The target is a MerR family transcriptional regulator from Kitasatospora phosalacinea, or possibly one domain of it.

Target sequence: MREIKPEPPPEGLTIAEAAEWTGVSVHTLRYYERAGLVVTGIDRTPGGRRRYHHRDLRWIDVCTRLRATGMPIRTLRRYADLVAAGVGNEPERLALLESHRAEVAERLAELGAHLAAIDHKVTTYRARLAEGSAEGLWAPAPLEAPPEAPVDEPLNKP

The site is mostly helical. One side of it is rich in arginines (Arg67, Arg74, Arg77 and Arg78) and includes a loop bearing Gly70 and Pro72. The other is a helix presenting Ser99, Glu103, Glu106, Arg107 and Glu110.

The binder is a nanobody, numbered sequentially rather than by an antibody scheme, with binding loops CDR1, CDR2 and CDR3.

Starting design: EVQLVESGGGTVQPGGSLRLSCEVSGTGFIFLTAGWDRQAPGKQRELVATIDRNGLITYADSVKGRFAISRDKDKNTVYLEMNNLKPEDTAVYYCDVGYRYYGSFPAEESWGQGTQVTVSS

The predicted pose of the binder on its target:
């Protein structure tokens, strides 16, 4: 659950404050700007310092959330360009998002296959432990000295 | 690592044509997207064309109808066919590719060194 964040003051946030607000590093904020992603236009003081207003912070949050889904920078730049171009291109934005959705769905399927492989191992070990036959599962071959004699049968019984 | 080699730049007269190539090398990666940017002296970098793994293609308005991006999966190469070239198309053209590895979540990027296109008046 995302924390409700206070609205920034009218003078805006410094880059350090914006990094704290958005949850990304100052390095990431500078990178987003250089990459052409910050299409809201960051205000500057007469001394040239950046001031992030609420609209900028919300947009940076959108970029960050899209990047967290594994969206490539080139795809996000195109999306940002469409947003900057204004109204009327929403179907093109949707096409980009739908194409990326398909990629995310494929990554989900890949992770699901990995989970299934682990589930198979877990199921095998659970069954063997319940039967008392787990000692036959894969183990590295003993070298030359076998383990010391196993504990007598009464010690190995419940 | 994924590496890129651009080629195909050069000098042409207005109205001429060029084909840029971006050969992508590397193993074990999944292609996500690729495209071309350009940057003329004193100007900001412009996204020219994009193609993704699902075949979605986009162009900058300034090149629509004149440029065509394509991908040859067998050669692992991205092409930009540039037709009806104008002096304002003069720039360094950069290829980049977005990719990931199987089971990996973050997208990664690789960039080419750029190839010069000059349209002499």
């Amino acid at each position: 659950m995302r924390e409700i964040k206070p609205e920034p003051p009218p003078e805006g946030l410094t880059i350090a404050e914006a990094a704290e607000w958005t949850g990304v590093s100052v390095h990431t904020l500078r990178y987003y700007e250089r990459a052409g992603l910050v299409v809201t236009g960051i205000d500057r003081t007469p001394g040239g310092r950046r001031r992030y207003h609420h609209r900028d912070l919300r947009w940076i949050d959108v970029c960050t959330r899209l990047r967290a889904t594994g969206m490539p920078i080139r795809t996000l730049r195109r999306y940002a360009d469409l947003v900057a171009a204004g109204v009327g291109n929403e179907p093109e934005r949707l096409a980009l998002l739908e194409s990326h959705r398909a990629e995310v769905a494929e990554r989900l399927a890949e992770l699901g296959a990995h989970l299934a492989a682990i589930d198979h191992k877990v199921t095998t070990y659970r069954a063997r432990l319940a039967e008392g036959s787990a000692e036959g599962l894969w183990a590295p071959a003993p070298l030359e000295a076998p383990p010391e004699a196993p504990v007598d049968e009464p010690l190995n019984k419940p | 690592e994924v590496q890129l080699v651009e080629s195909g730049g050069g000098t042409v007269q207005p109205g001429g044509s060029l084909r840029l190539s971006c050969e992508v090398s590397g193993t074990g990666f999944i292609f996500l997207t690729a495209g071309w940017d350009r940057q003329a002296p004193g100007k900001q970098r412009e996204l020219v064309a994009t193609i993704d793994r699902n075949g979605l293609i986009t162009y900058a308005d300034s090149v629509k109808g004149r440029f065509a991006i394509s991908r040859d999966k067998d050669k692992n190469t991205v092409y930009l066919e540039m037709n009806n070239l104008k002096p304002e198309d003069t720039a360094v053209y950069y290829c980049d590719v977005g990719y990931r590895y199987y089971g990996s979540f973050p997208a990664e990027e690789s960039w080419g060194q750029g190839t010069q296109v000059t349209v002499s008046s």

All structures and changes in binding here are computed predictions, not laboratory measurements. Each trial edits the current lead, which at first is the starting design.

## Trial 1: Y59A and D96Y

Following Y59A and D96Y, the target is predicted to be bound far worse than by the current lead. Tyr59 in CDR2 only grazes the target's Arg78, whereas Asp96 in CDR3 forms a salt bridge with its Arg74. Losing that charge pair is the likelier cause, but the edits come together and the variant cannot be placed reliably. Neither is kept.

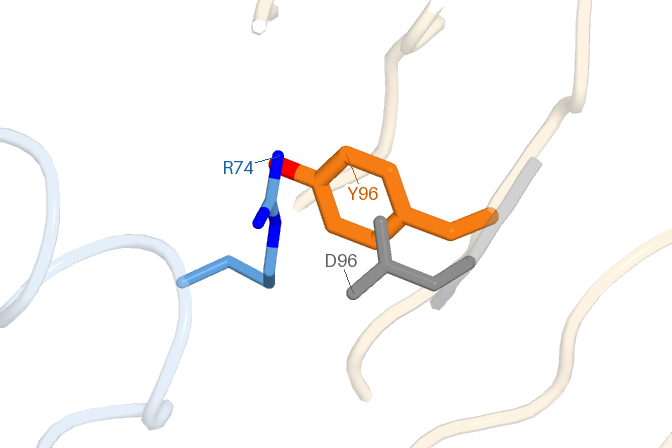
D96Y beside the target's Arg74, with the old side chain gray, the new one orange and target residues blue. Dashes in these pictures mark polar contacts in a single prediction; the text goes by what most predictions agree on, which may be fewer bonds.

## Trial 2: N54Y and Y102P

The N54Y and Y102P variant is predicted to outperform the current lead, and replaces it. In CDR2, Asn54 hydrogen-bonds to the target's Ser99. The longer tyrosine lies along Ser99, Ala102 and Glu103 and hydrogen-bonds to Glu103 and Glu106. In CDR3, Pro102 gives up the old tyrosine's contact with the target's His114 and just brushes Glu110. The new contacts point to Tyr54, though it is not tested alone.

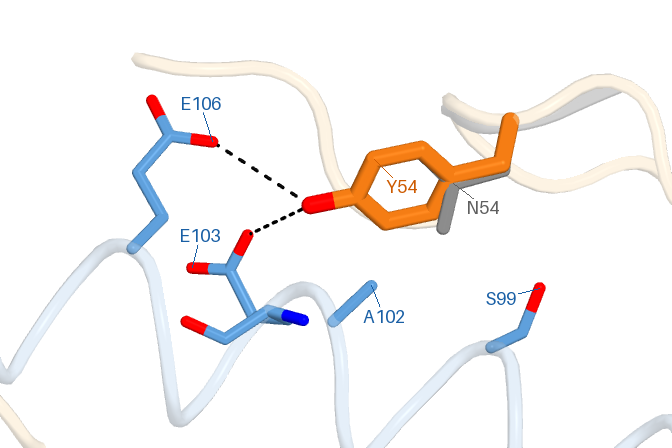
N54Y with the target's Ser99, Ala102, Glu103 and Glu106.

## Trial 3: R53K

The R53K substitution enhances predicted affinity and is carried forward. At this CDR2 position, lysine makes the same salt bridges as arginine, to the target's Glu103 and Glu106, while the binder's Tyr54 loses a hydrogen bond to Glu103. Either positive side chain complements this acidic patch, and the contacts do not explain lysine's advantage.

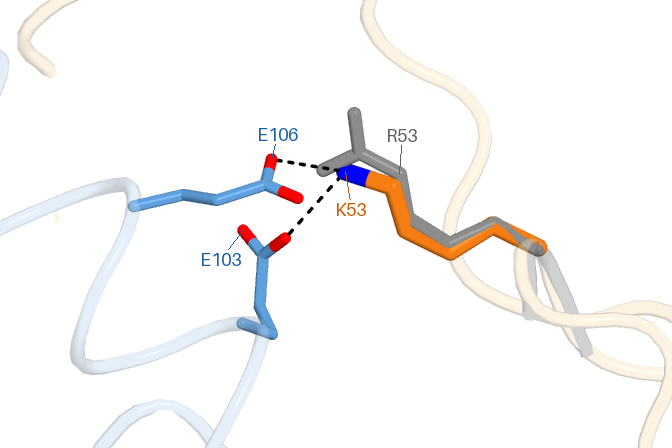
R53K with the target's Glu103 and Glu106.

## Trial 4: L32P and R100Q

With L32P and R100Q, predicted binding is far worse, so the current lead stands. Leu32 in CDR1 rests against the target's Pro72 and Glu103, and Arg100 in CDR3 forms salt bridges with Glu103 and Glu110. The variant has no dependable placement. Proline may distort the loop and glutamine lacks the charge, so either could be responsible.

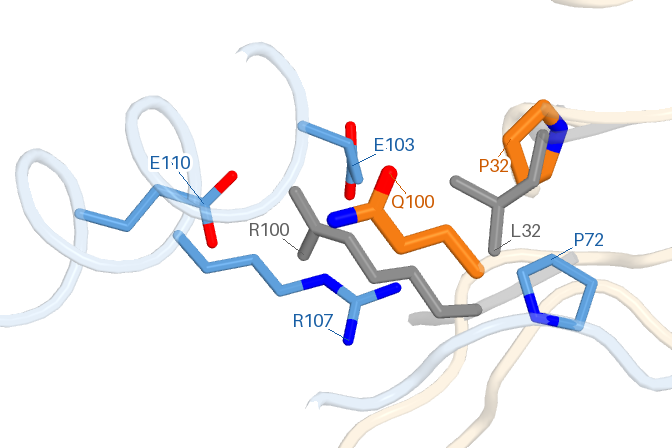
R100Q and L32P laid onto the earlier design's pose, with the target's Pro72, Glu103, Arg107 and Glu110.

## Trial 5: A34W and Y54N

The A34W and Y54N variant performs far worse than the current lead in the prediction and is dropped. Back at position 54, asparagine bonds only to the target's Ser99, surrendering the contacts with Ala102, Glu103 and Glu106. Trp34 in CDR1, like alanine, hardly reaches the target's Arg74, and the binder's Thr33 slips off that arginine while Leu47 meets it. The result supports Tyr54, but tryptophan's bulk may also hurt.

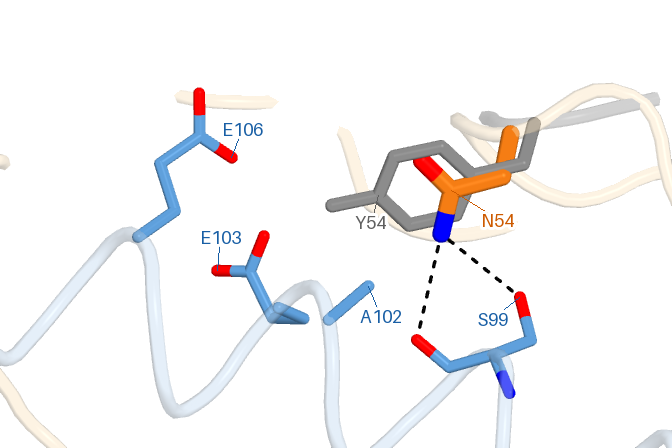
Y54N with the target's Ser99, Ala102, Glu103 and Glu106.

## Trial 6: T50H and F105E

Together, T50H and F105E sharply reduce predicted affinity and are discarded. Thr50 in CDR2 hydrogen-bonds to the target's Arg74, and Phe105 in CDR3 leans on its Thr69 and Arg107. With no trustworthy model of the complex, we can only infer that histidine crowds the arginine or that glutamate cannot replace the ring's nonpolar surface.

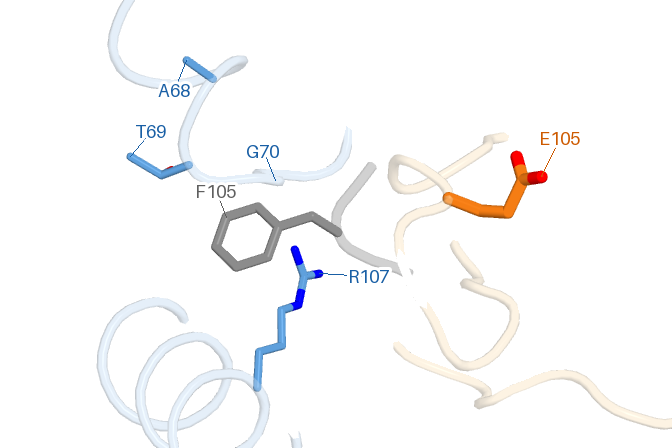
F105E laid onto the earlier design's pose, with the target's Ala68, Thr69, Gly70 and Arg107.

## Trial 7: K53N and P102Y

After K53N and P102Y, the target is expected to be bound worse, and the current lead stays. The binder's Tyr102 regains the target's Glu110 and His114. Neutral Asn53, however, loses the salt bridges to Glu103 and Glu106, and neighboring Tyr54 shifts a hydrogen bond from Glu106 to Glu103. The charge at 53 probably matters more than the restored ring.

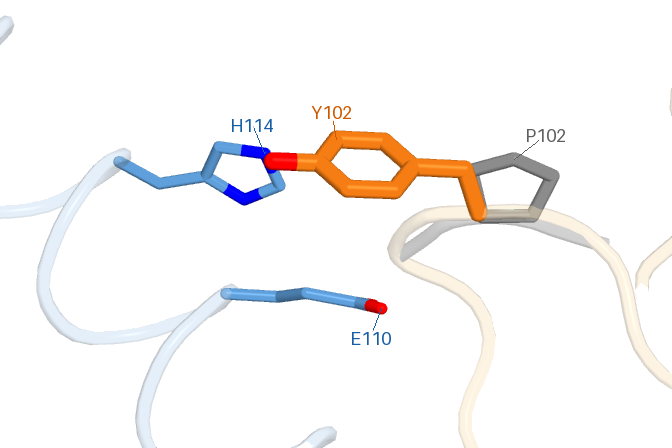
P102Y with the target's Glu110 and His114.

## Trial 8: E109Y

The E109Y variant is modelled as a weaker binder than the current lead and is set aside. Tyrosine at this CDR3 position keeps glutamate's hydrogen bond to the backbone of the target's Ile73 and adds contact with Pro72. Meanwhile, the binder's Thr33 and Asp96 lose close packing against Arg74, and its Ala107 leaves Pro72. The ring seems to gain its contact at its neighbors' expense.

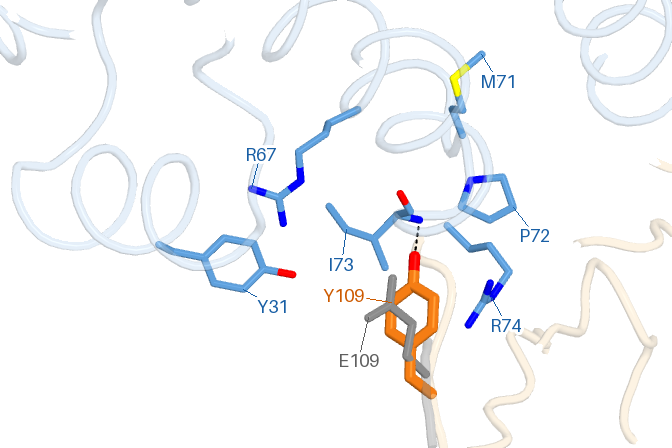
E109Y with the target's Arg67, Pro72, Ile73 and Arg74.

## Trial 9: L32H and T58W

The L32H and T58W substitutions greatly lower predicted affinity, and neither is retained. Histidine puts a polar ring where the binder's Leu32 meets the target's Pro72 and Glu103. Tryptophan adds considerable bulk where Thr58 in CDR2 sits against the target's Arg78. Either might fit poorly, but the placement is too uncertain to tell.

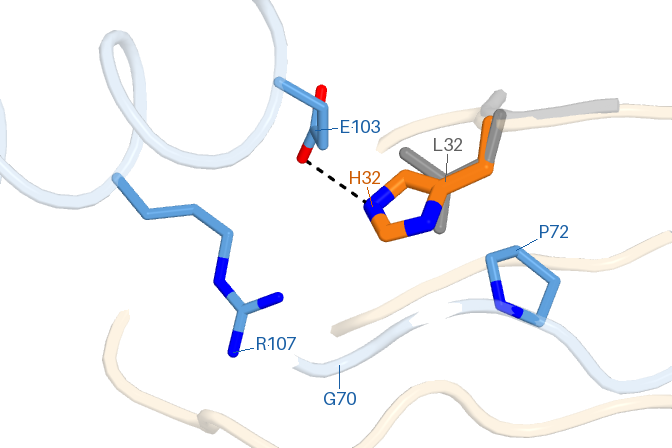
L32H with the target's Gly70, Pro72, Glu103 and Arg107.

## Trial 10: R100F

Following R100F, predicted binding falls far below that of the current lead, which stays. The binder's Phe100 still touches the target's Arg107 and removes a like-charge pairing with it, but the salt bridges to Glu103 and Glu110 vanish. The binder's Phe105 also shifts, losing its backbone hydrogen bond to Arg107. This lone edit suggests that attraction to the glutamates outweighs the nearby repulsion.

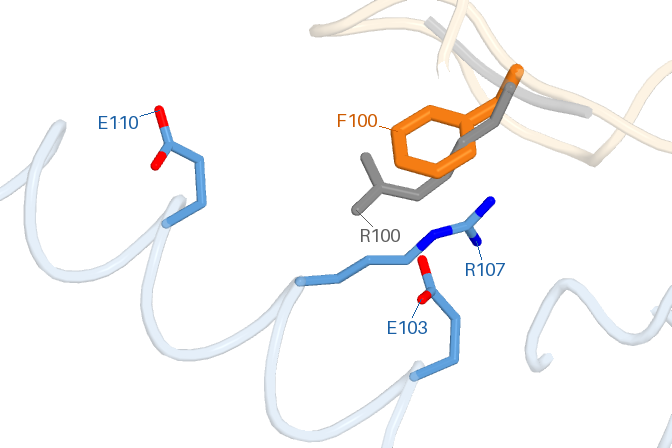
R100F with the target's Glu103, Arg107 and Glu110.

## Trial 11: T58S and A107K

The T58S and A107K variant does better in the prediction and becomes the current lead. The binder's Ser58 keeps threonine's contact with the target's Arg78, while Lys107 in CDR3 loses alanine's contact with Pro72 and finds no steady partner. Nearby, the binder's Phe105 leaves the target's Arg107 for Ala68 and Gly70, and Pro106 also meets Gly70. This resettling may help, but Phe105 gains the same contacts in trial 10, so the cause is unclear.

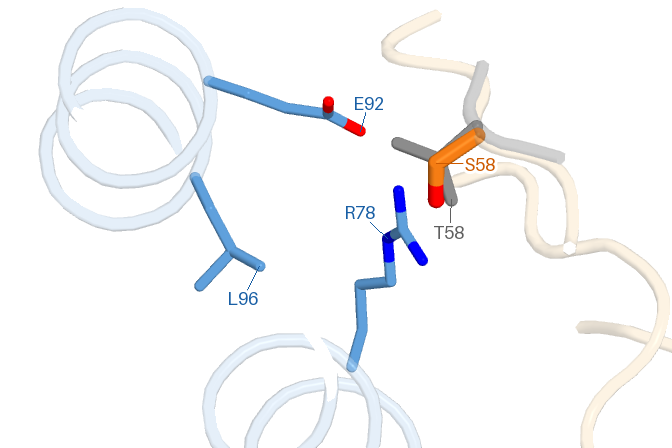
T58S with the target's Arg78, Glu92 and Leu96.

## Trial 12: T33V and A34S

The T33V and A34S pair raises predicted affinity, and both are kept. In CDR1, Thr33 by now touches only the target's Pro72, whereas valine, similar in shape but nonpolar, touches Arg74 as well. Ser34 stays as marginal to Arg74 as alanine was. Valine plausibly suits the proline ring and the arginine's hydrocarbon stem, though serine may contribute.

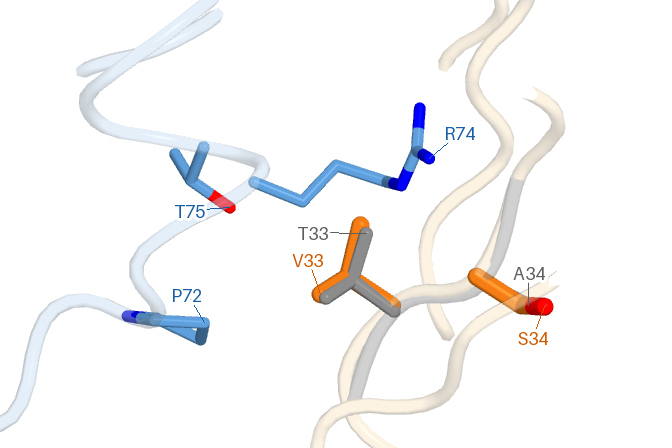
T33V and A34S with the target's Pro72, Arg74 and Thr75.

## Trial 13: G35T and P106N

With G35T and P106N, the target is predicted to be bound far worse, leaving the current lead in place. Gly35 in CDR1 lies at the fringe of the target's Arg74, and Pro106 in CDR3 nestles against its Gly70 and Arg107. No credible complex emerges. Threonine may lack room, or CDR3 may need proline's rigidity.

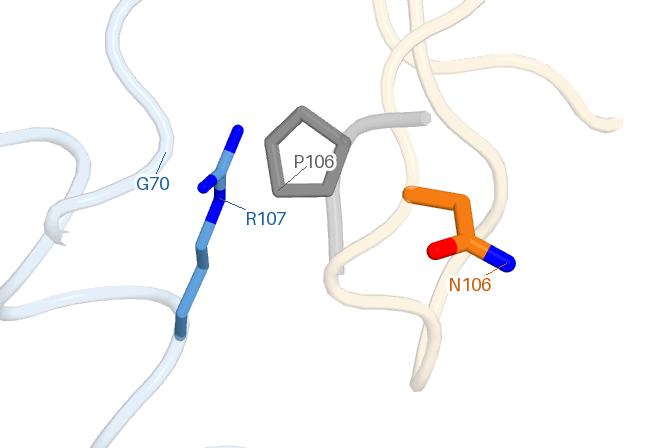
P106N with the target's Gly70 and Arg107.

## Trial 14: R100P

The R100P variant is predicted to perform far worse than the current lead and is dropped. Its position on the target is unresolved. Proline may bend CDR3, but like glutamine and phenylalanine it also lacks the charge that pairs with the target's Glu103 and Glu110, the simplest explanation for all three results.

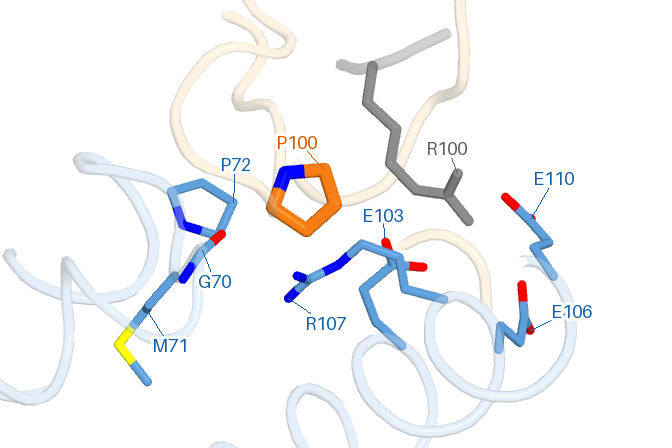
R100P laid onto the earlier design's pose, with the target's Glu103, Arg107 and Glu110.

## Trial 15: L32R and D96Q

The L32R and D96Q substitutions reduce predicted affinity and are not kept. The binder's Arg32 retains leucine's contacts, hydrogen-bonds to the backbone of the target's Gly70 and forms a salt bridge with Glu103, but Lys53 loses its own bridge to that glutamate. The binder's Gln96 offers Arg74 a hydrogen bond in place of a salt bridge. One charge pair thus seems merely traded and another lost.

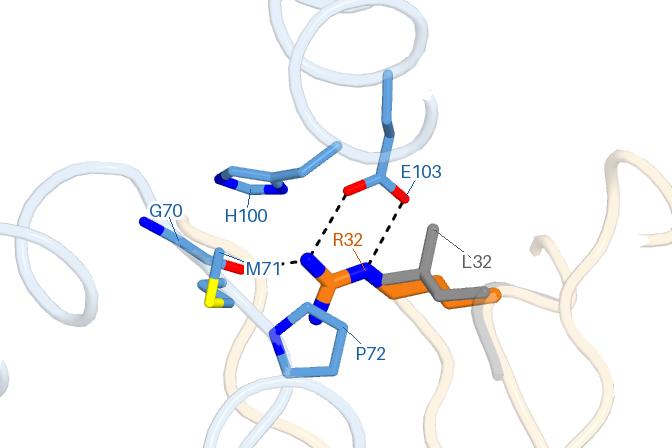
L32R with the target's Gly70, Pro72 and Glu103.

## Trial 16: L32F and T50D

Following L32F and T50D, predicted binding is far worse, so the current lead remains. The binder's Phe32 touches the target's Pro72 and Glu103, as leucine does, and Asp50 gains a salt bridge to Arg74. Yet the binder's Val33 loses Arg74, and framework Asp37 loses its bridge to Arg77. Another acid may disturb an arginine already served by Asp37 and Asp96, although the larger Phe32 could share the blame.

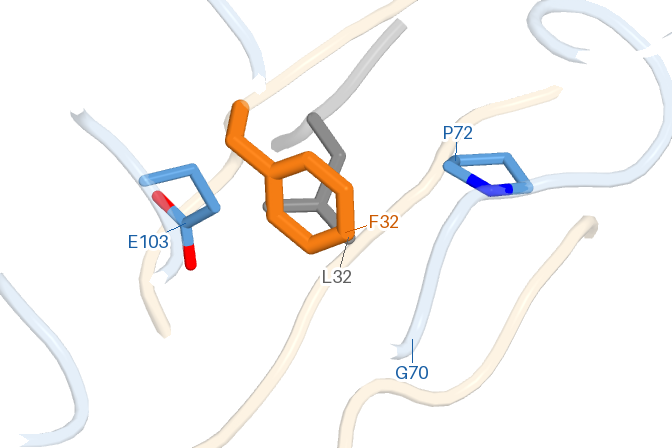
L32F with the target's Gly70, Pro72 and Glu103.

## What the target wants

The best design is the one from trial 12, carrying T33V, A34S, R53K, N54Y, T58S, Y102P and A107K. It is predicted to bind far better than the start, with a confidently modelled interface.

Final design: EVQLVESGGGTVQPGGSLRLSCEVSGTGFIFLVSGWDRQAPGKQRELVATIDKYGLISYADSVKGRFAISRDKDKNTVYLEMNNLKPEDTAVYYCDVGYRYPGSFPKEESWGQGTQVTVSS

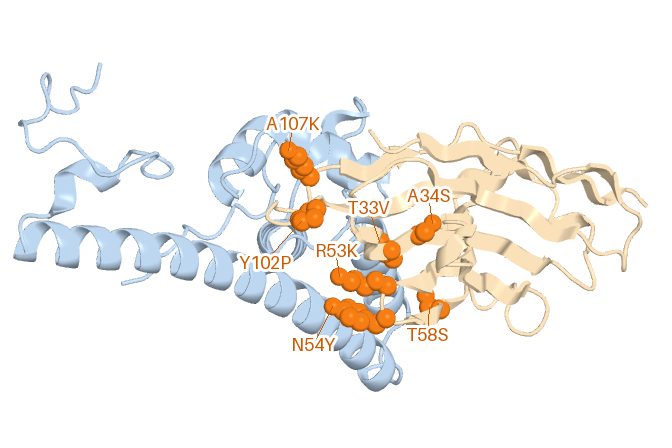
The final complex, with the target pale blue, the binder pale orange and side chains that differ from the start as orange spheres.

The predictions favor a binder that complements both charged patches. Facing the target's Glu103, Glu106 and Glu110, they favor positive side chains, Arg100 most clearly and Lys53 as well, with Tyr54 lying along the helix. Facing its Arg74 and Arg77, they favor the binder's Asp96 and a small, neutral Thr50, alongside the untested Asp37. Around the target's Gly70 and Pro72, the best design uses nonpolar Leu32, Val33, Phe105 and Pro106, and a small Ser58 suffices at Arg78.

The predictions disfavor removing the charge at binder position 100 or placing tyrosine at 109. Less certainly, since these edits come in pairs, they disfavor neutralizing 53 or 96, replacing Leu32, Thr50, Tyr54, Phe105 or Pro106, and adding bulk at 34, 35 or 58. Added contacts, even salt bridges, tend to go unrewarded when they displace those already present.